A tyrosine projects from one helix of acyl-coenzyme A thioesterase THEM4, offering a broad aromatic face to a partner. Around it lie nonpolar side chains, a pair of aspartates and a second helical stretch near the C-terminus. Our binder is an 87-residue miniprotein that meets this surface with its third and fourth helices.

Target sequence: MQARRSGEGVDAQHVFDKRHVGAPGIAHGGAVATVVDDLFGFLLYVVGELAVTRNLNVEYLAPVRLGVPYQCQAELAQRERRKLFMNARVKDQGGLVVVTARALFLTVDVAHFGDEGAATFDMLRRR

Starting binder: QNFAELLAALQAILDDDDDDDDEEKVKKLKKILKEVAKEVGDEDGKLLVKLMQIVIGSYENGKASVKEVVETIFALVRFYFIAQKFQ

Modelled complex:
């Protein structure tokens, strides 16, 4: 999956391969959830936040087919202090939304561990 | 690489709220630190190991709770793992 910044969010194209079969020609729901989790991970990296997942909700609206390119999008919907609310969607080539997802992340403040920790994380994140 | 297993081990520590004491959780974190240190050799990996040491040290110095330490280490390892996929 190749993710790229798109405005304040991330955009990626993904093709599910046959190793992730749930039913003939259809991707297994766990494989879909893994792609969504990776997409949210990219979004956290792009916005530069350390966070842990509080919850993740994935809704499967239509079958996800193997070997077909899908457009995956995620954005930061809302920030409330340490809470990051994120949304994602997976669209087929016709623009039909086949999967939606929502997640709540809680940020971790590295500065809590002192100036050395904050400086070290700044070096890691800028690379 | 062994990062999926490392994240699973960290998640297990986070999920175990009922009966673990703080000393046992810290022992598990130190074992994970040793595994991470064996697996990483690049400059980003050295920064990750340094951060993990700083964060664990904050518990030992009485400046952070075990929960804060485990959460921070989980987030750092996940951040590193995602960054490797970006490369």
């Amino acid at each position: 999956m190749q993710a790229r910044r798109s405005g304040e969010g991330v955009d990626a194209q993904h093709v599910f391969d046959k190793r992730h079969v749930g039913a003939p020609g259809i991707a297994h729901g766990g494989a879909v959830a893994t792609v969504v989790d990776d997409l949210f991970g990219f979004l956290l990296y792009v916005v530069g936040e350390l966070a842990v997942t509080r919850n993740l909700n994935v809704e499967y609206l239509a079958p996800v087919r193997l070997g077909v390119p899908y457009q995956c999008q995620a954005e930061l919907a809302q920030r409330e202090r340490r809470k990051l609310f994120m949304n994602a969607r997976v669209k087929d080539q016709g623009g039909l939304v086949v999967v939606t997802a929502r997640a709540l992340f809680l940020t971790v403040d590295v500065a809590h561990f002192g100036d050395e920790g904050a400086a070290t994380f700044d070096m890691l994140r800028r690379r | 690489q062994n990062f999926a297993e490392l994240l699973a081990a960290l998640q297990a520590i986070l999920d175990d709220d009922d009966d673990d004491d703080d000393e046992e959780k810290v022992k598990k974190l130190k074992k994970i630190l040793k595994e991470v240190a064996k697996e990483v050799g690049d400059e980003d990996g050295k920064l990750l190991v340094k951060l993990m040491q700083i964060v664990i040290g904050s518990y030992e110095n009485g400046k952070a709770s075990v929960k804060e330490v485990v959460e921070t280490i989980f987030a750092l390892v996940r951040f590193y793992f995602i960054a490797q996929k970006f490369q």

Binder helix 3 runs along the target from F113 to R127, while helix 4 crosses V52, L50 and F42, as well as that tyrosine, Y45. Every structure and outcome here is a computed prediction, with no affinity measurement behind it. Each candidate adds mutations to the best binder so far, the incumbent, and is compared with it.

## Candidate 1

L51F+F79Q is predicted to bind more weakly than the starting design. On helix 3, F51 keeps the leucine's contacts with target G117, T120 and F121 and adds V110. On helix 4, F79 spans target Y45, L50, F121, L124 and R125, but glutamine retains only Y45. Losing that aromatic bridge is the likelier cost, although the mutations are not tested separately.

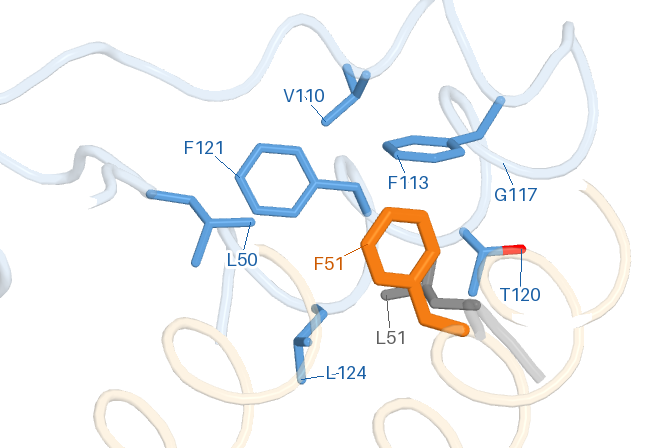
L51F near target G117, T120 and F121, with the old side chain gray, the new one orange and target residues blue. Dashes in these pictures mark polar contacts in a single prediction; the text goes by what most predictions agree on, which may be fewer bonds.

## Candidate 2

D44Q+A75G scores above the starting design. On helix 3, Q44 gives up the aspartate's salt bridge to target R127 but donates a hydrogen bond to the L124 backbone, which a carboxylate cannot do. G75, on helix 4, loosens the contact with target L50. The new bond may outweigh that loss, and the pair becomes the incumbent.

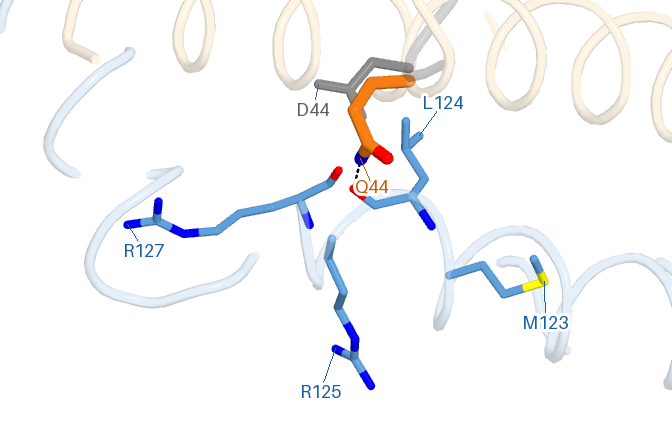
D44Q beside target M123, L124, R125 and R127.

## Candidate 3

L51T+V55Y+E68S falls far below the incumbent in score. T51 hydrogen-bonds to target T120 but leaves G117 and F121. Y55 stays against target F113 and bonds to the G117 backbone, while position 68 remains peripheral. New hydrogen bonds, it seems, do not repay disturbed nonpolar packing along helix 3.

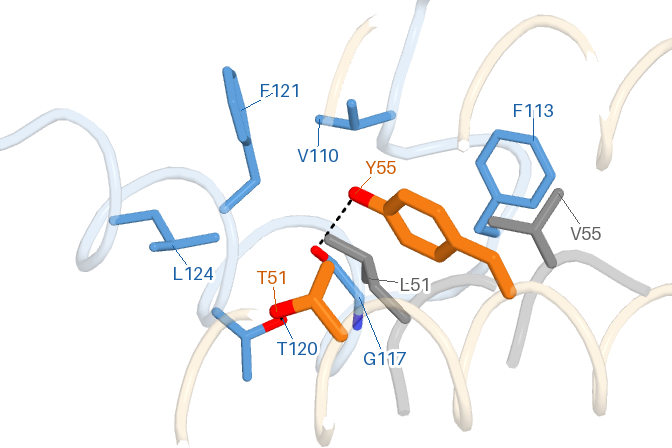
L51T and V55Y facing target F113, G117, T120 and F121.

## Candidate 4

With E71M+T72I+F74R, all on helix 4, predicted binding is weaker. M71 still rests on target V52, I72 adds V108 to its F113 contact, and R74 trades V52 for a salt bridge with D37. Binder R78 also pairs with D37 but loses hydrogen bonds to target A51 and T53, which may offset the gains.

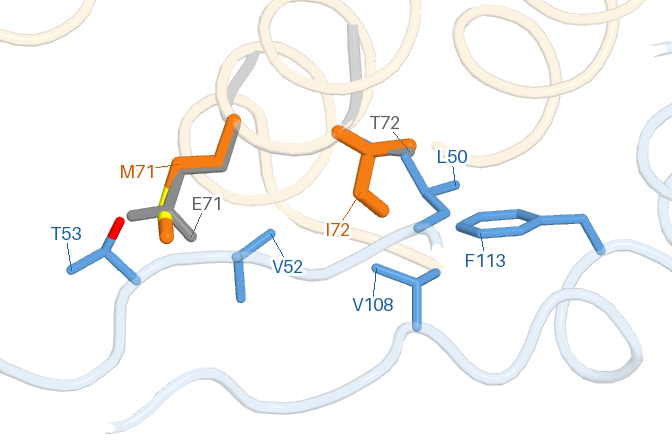
T72I and E71M near target V52, V108 and F113, with the old binder laid onto the new pose.

## Candidate 5

I82A+K85R is superior by the score. Near the end of helix 4, A82 keeps target F42 and Y45 but releases G41, which binder R78 now touches while regaining its D37 salt bridge. R85 preserves the lysine's pairing with target D38 and adds packing on F42 and a hydrogen bond to the M1 backbone. A smaller side chain may let the neighbouring arginines settle in. Both mutations carry forward.

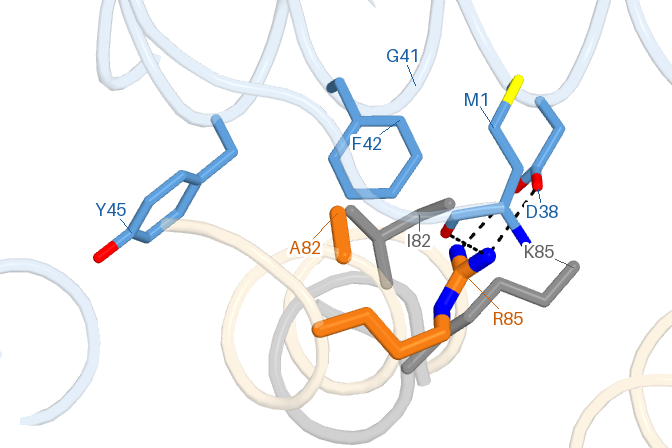
I82A and K85R with target M1, D38, G41, F42 and Y45.

## Candidate 6

K50H+K63Y scores level with the incumbent, which stays. Histidine on helix 3 replaces the salt bridge to target E116 with a hydrogen bond and still touches T120. In the following loop, tyrosine only grazes target H112, as lysine does. Neither positive charge appears essential.

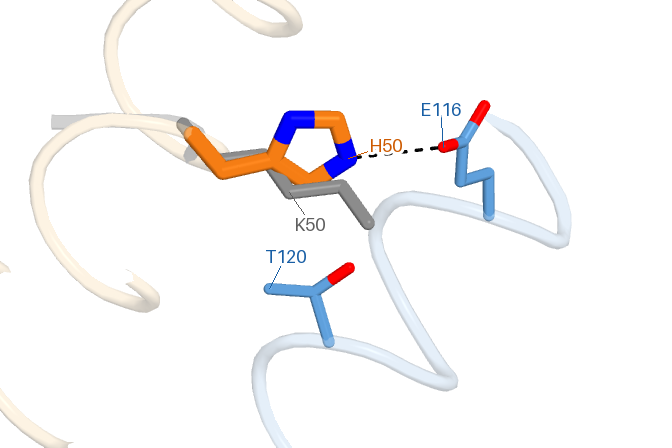
K50H beside target E116 and T120.

## Candidate 7

L47P+E71Y+F86L is inferior by the score. P47 loses target T120, and nearby binder Q44 loses its hold on L124. Y71 keeps target V52, while L86, just past helix 4, gives up R5 and V46. Proline lacks the backbone NH that a helix needs, so distortion of helix 3 is a plausible cause.

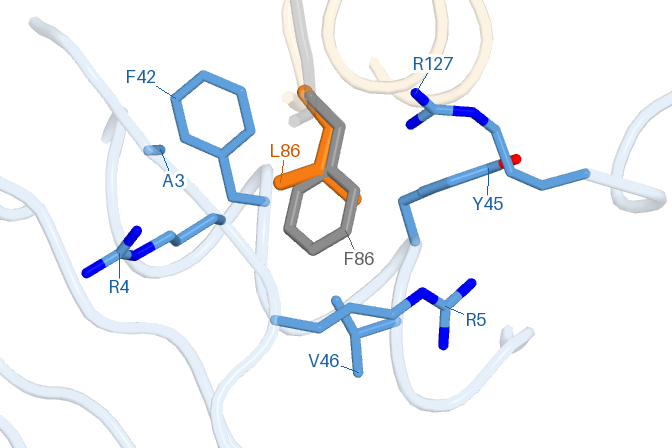
F86L among target A3, R4, R5, F42, Y45 and V46.

## Candidate 8

Predicted binding is much weaker for L47V+R78Y. Valine keeps the leucine's partners, target T120, M123 and L124. On helix 4, Y78 hydrogen-bonds to target D37 and G41 and touches L44, but forfeits the arginine's salt bridge and its bonds to A51 and T53. A rigid, neutral ring probably cannot replace that network. Binder K50 also leaves target E116.

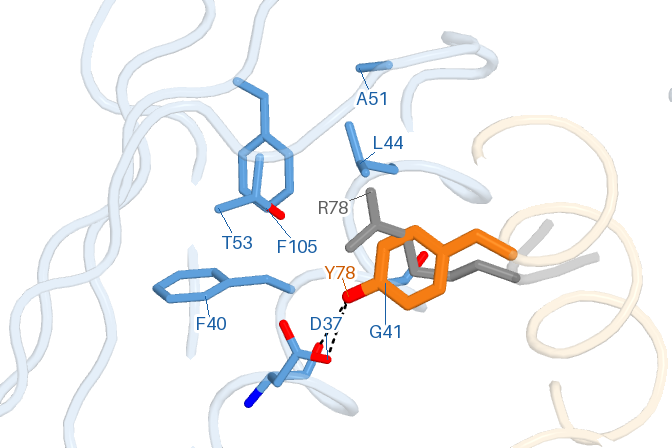
R78Y near target D37, G41, L44, A51 and T53.

## Candidate 9

L47F+R78Y+A83E is predicted to bind far more weakly. F47 retains the same target partners as leucine, and E83, on helix 4, adds R127 to its Y45 contact. This time Y78 merely packs against target G41 and L44. Two large losses now share R78Y, which implicates it, though both also alter binder position 47.

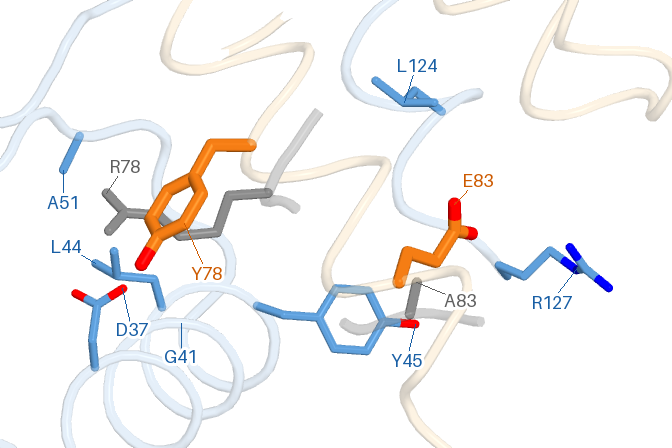
R78Y and A83E with target D37, G41, L44, Y45 and R127.

## Candidate 10

L51H+F86N scores far below the incumbent. No reliable pose emerges, so the new contacts cannot be read. Both mutations put polar groups on nonpolar footholds: L51 lies against target F121, and F86 against F42, Y45 and V46. Either change could be responsible.

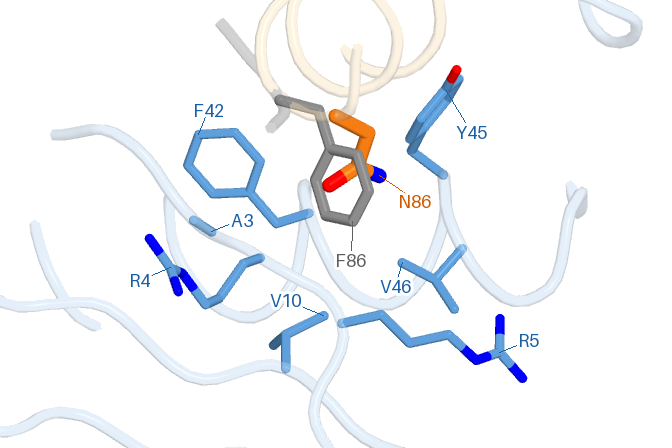
F86N near target F42, Y45 and V46, with the variant laid onto the earlier design's pose.

## Candidate 11

K50N+F86M leaves predicted binding about the same, and the incumbent stays. N50 abandons target E116 and only brushes T120, again suggesting a dispensable salt bridge. M86 loses target R5 and V46 but holds A3, R4, F42 and Y45. A flexible nonpolar chain seems able to stand in for the ring.

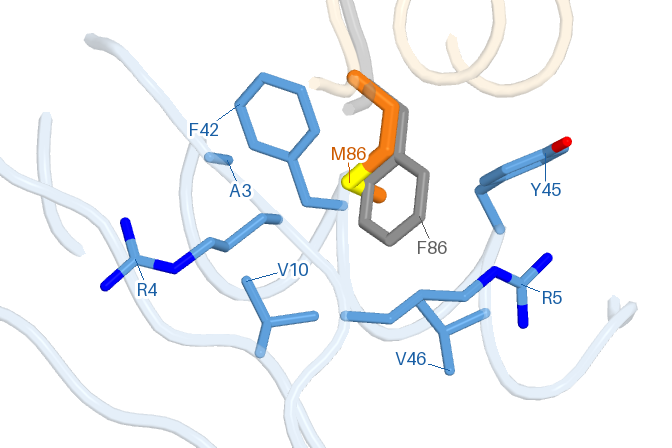
F86M among target A3, R4, F42 and Y45.

## Candidate 12

By the score, E71F+G75L is about equal to the incumbent and is not adopted. F71 touches target V52, as glutamate does. L75 fills the space above the glycine, meeting target L50, A51 and V108, but binder R78 loses D37 and G41. The gain and loss may cancel.

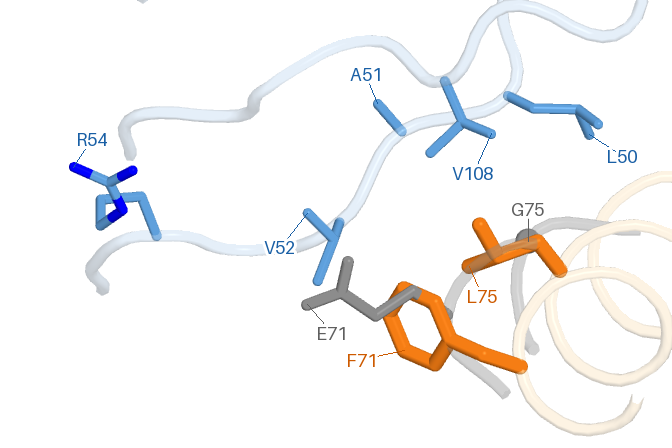
G75L and E71F against target L50, A51, V52 and V108.

## Candidate 13

Y80L+F86T is predicted to bind more weakly. On helix 4, L80 makes firmer contact with target L124 than the tyrosine does, but T86 keeps only Y45. Threonine is short and partly polar, and probably covers too little of this patch. Binder Q44 also loses its hydrogen bond to target L124.

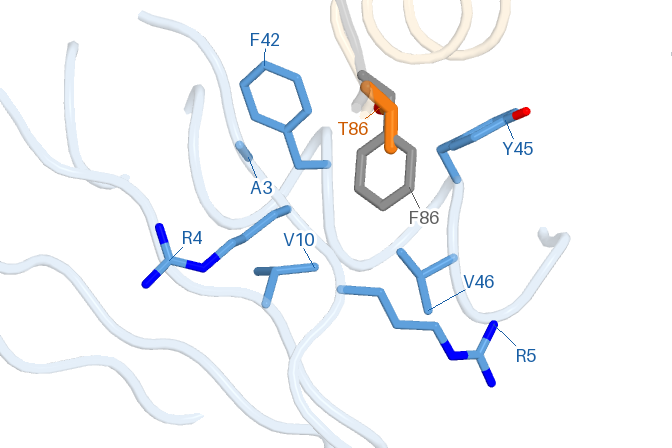
F86T near target A3, R4, F42 and Y45.

## Candidate 14

V55A+G75A+F86L is predicted to bind more tightly and becomes the incumbent. A55 still touches target F113, now joined by binder I54. Restoring alanine at 75 recovers packing on target L50 and adds A51, while binder F79 regains L50. L86 holds target A3, R4, F42 and Y45. Small, helix-favoring alanines may seat both helices more snugly. F86L also appears in candidate 7, a reminder that a shared outcome cannot judge one mutation.

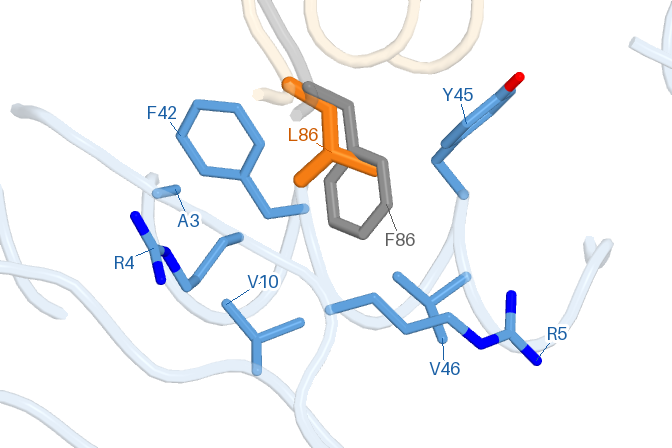
F86L beside target A3, R4, F42 and Y45.

## Candidate 15

Q44W+L86F scores below the new incumbent. Tryptophan still lies against target L124 and R127 but lacks the glutamine's backbone hydrogen bond. F86 reaches further than leucine, adding target R5, V10 and V46. Broader contact does not guarantee improvement, and the missing bond may contribute to the decline.

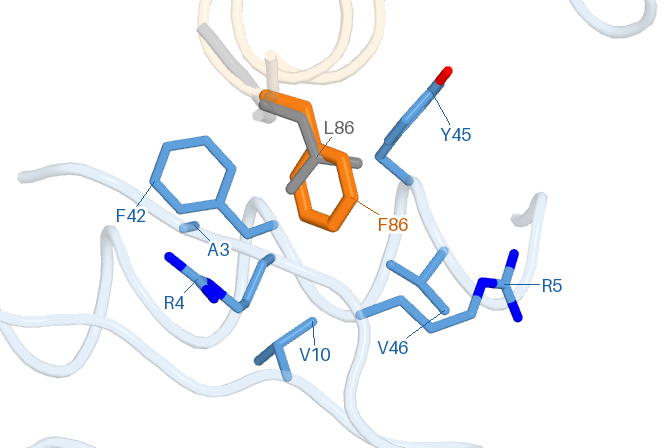
L86F among target R5, V10, F42, Y45 and V46.

## Candidate 16

For A64S+A83G, the score is essentially unchanged, so the incumbent stands. Loop position 64 only skims target H112 with either side chain. G83 nearly loses target Y45, while binder L86 and Q87 pick up R5 and Q2. The methyl group at 83 appears to matter little, or its loss is offset.

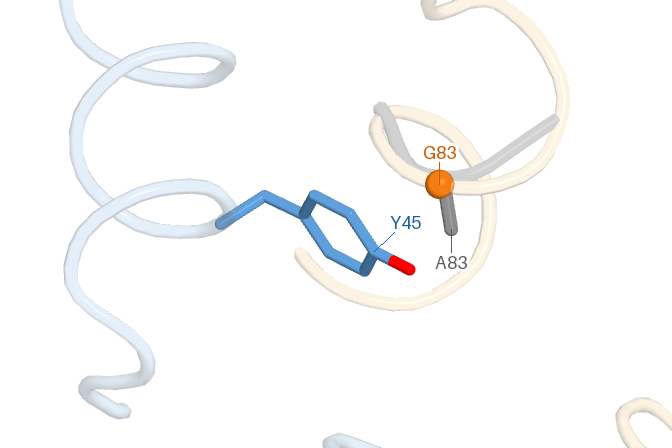
A83G beside target Y45.

## Candidate 17

L47A+E68F+A83G ties approximately with the incumbent and does not replace it. A47 keeps target M123 and L124 but loses T120, G83 again recedes from Y45, and binder Q44 loses its backbone bond. F68, on helix 4, gains target V108, H112 and F113, where glutamate hardly reaches. That aromatic packing may compensate.

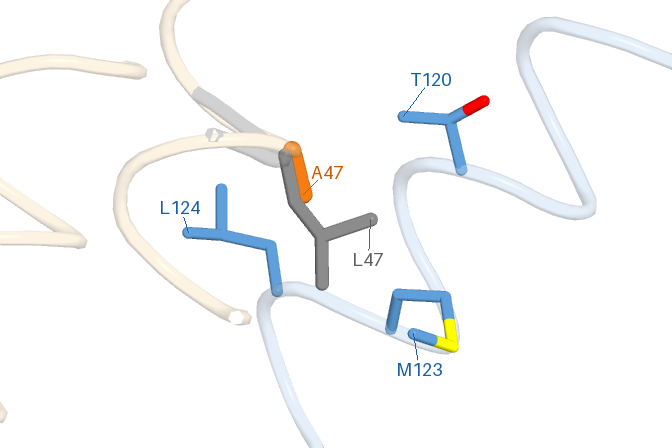
L47A near target T120, M123 and L124.

## What the target asks of a binder

The best design is candidate 14, which scores far above the start and has a confidently predicted interface. It carries D44Q+V55A+I82A+K85R+F86L, with position 75 back at its original alanine.

Final binder: QNFAELLAALQAILDDDDDDDDEEKVKKLKKILKEVAKEVGDEQGKLLVKLMQIAIGSYENGKASVKEVVETIFALVRFYFAAQRLQ

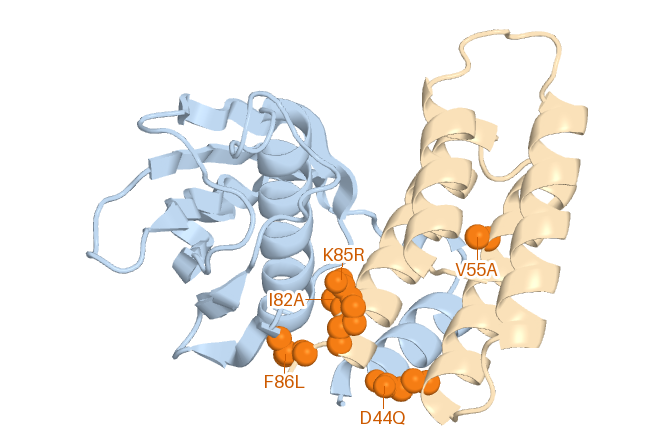
The final complex, with the target pale blue, the binder pale orange and side chains that differ from the start as orange spheres.

Because the mutations come in groups, preferences at single positions are inferences. The predictions favor a nonpolar centre, with binder L51 against target G117, T120 and F121, and F79 bridging Y45, L50 and L124. Position 86 suits a sizeable hydrophobic side chain over target F42 and Y45: leucine, methionine and phenylalanine all serve. Alanines fit at binder positions 55, 75 and 82.

At the edges, the predictions favor arginines at binder positions 78 and 85, facing target D37 and D38, and glutamine at 44, reaching the L124 backbone. Binder positions 50, 63, 64 and 83 look more forgiving. The changes to avoid are those that accompany weaker predicted binding: polar residues at 51, 79 or 86, tyrosine at 55 or in place of R78, and proline within helix 3.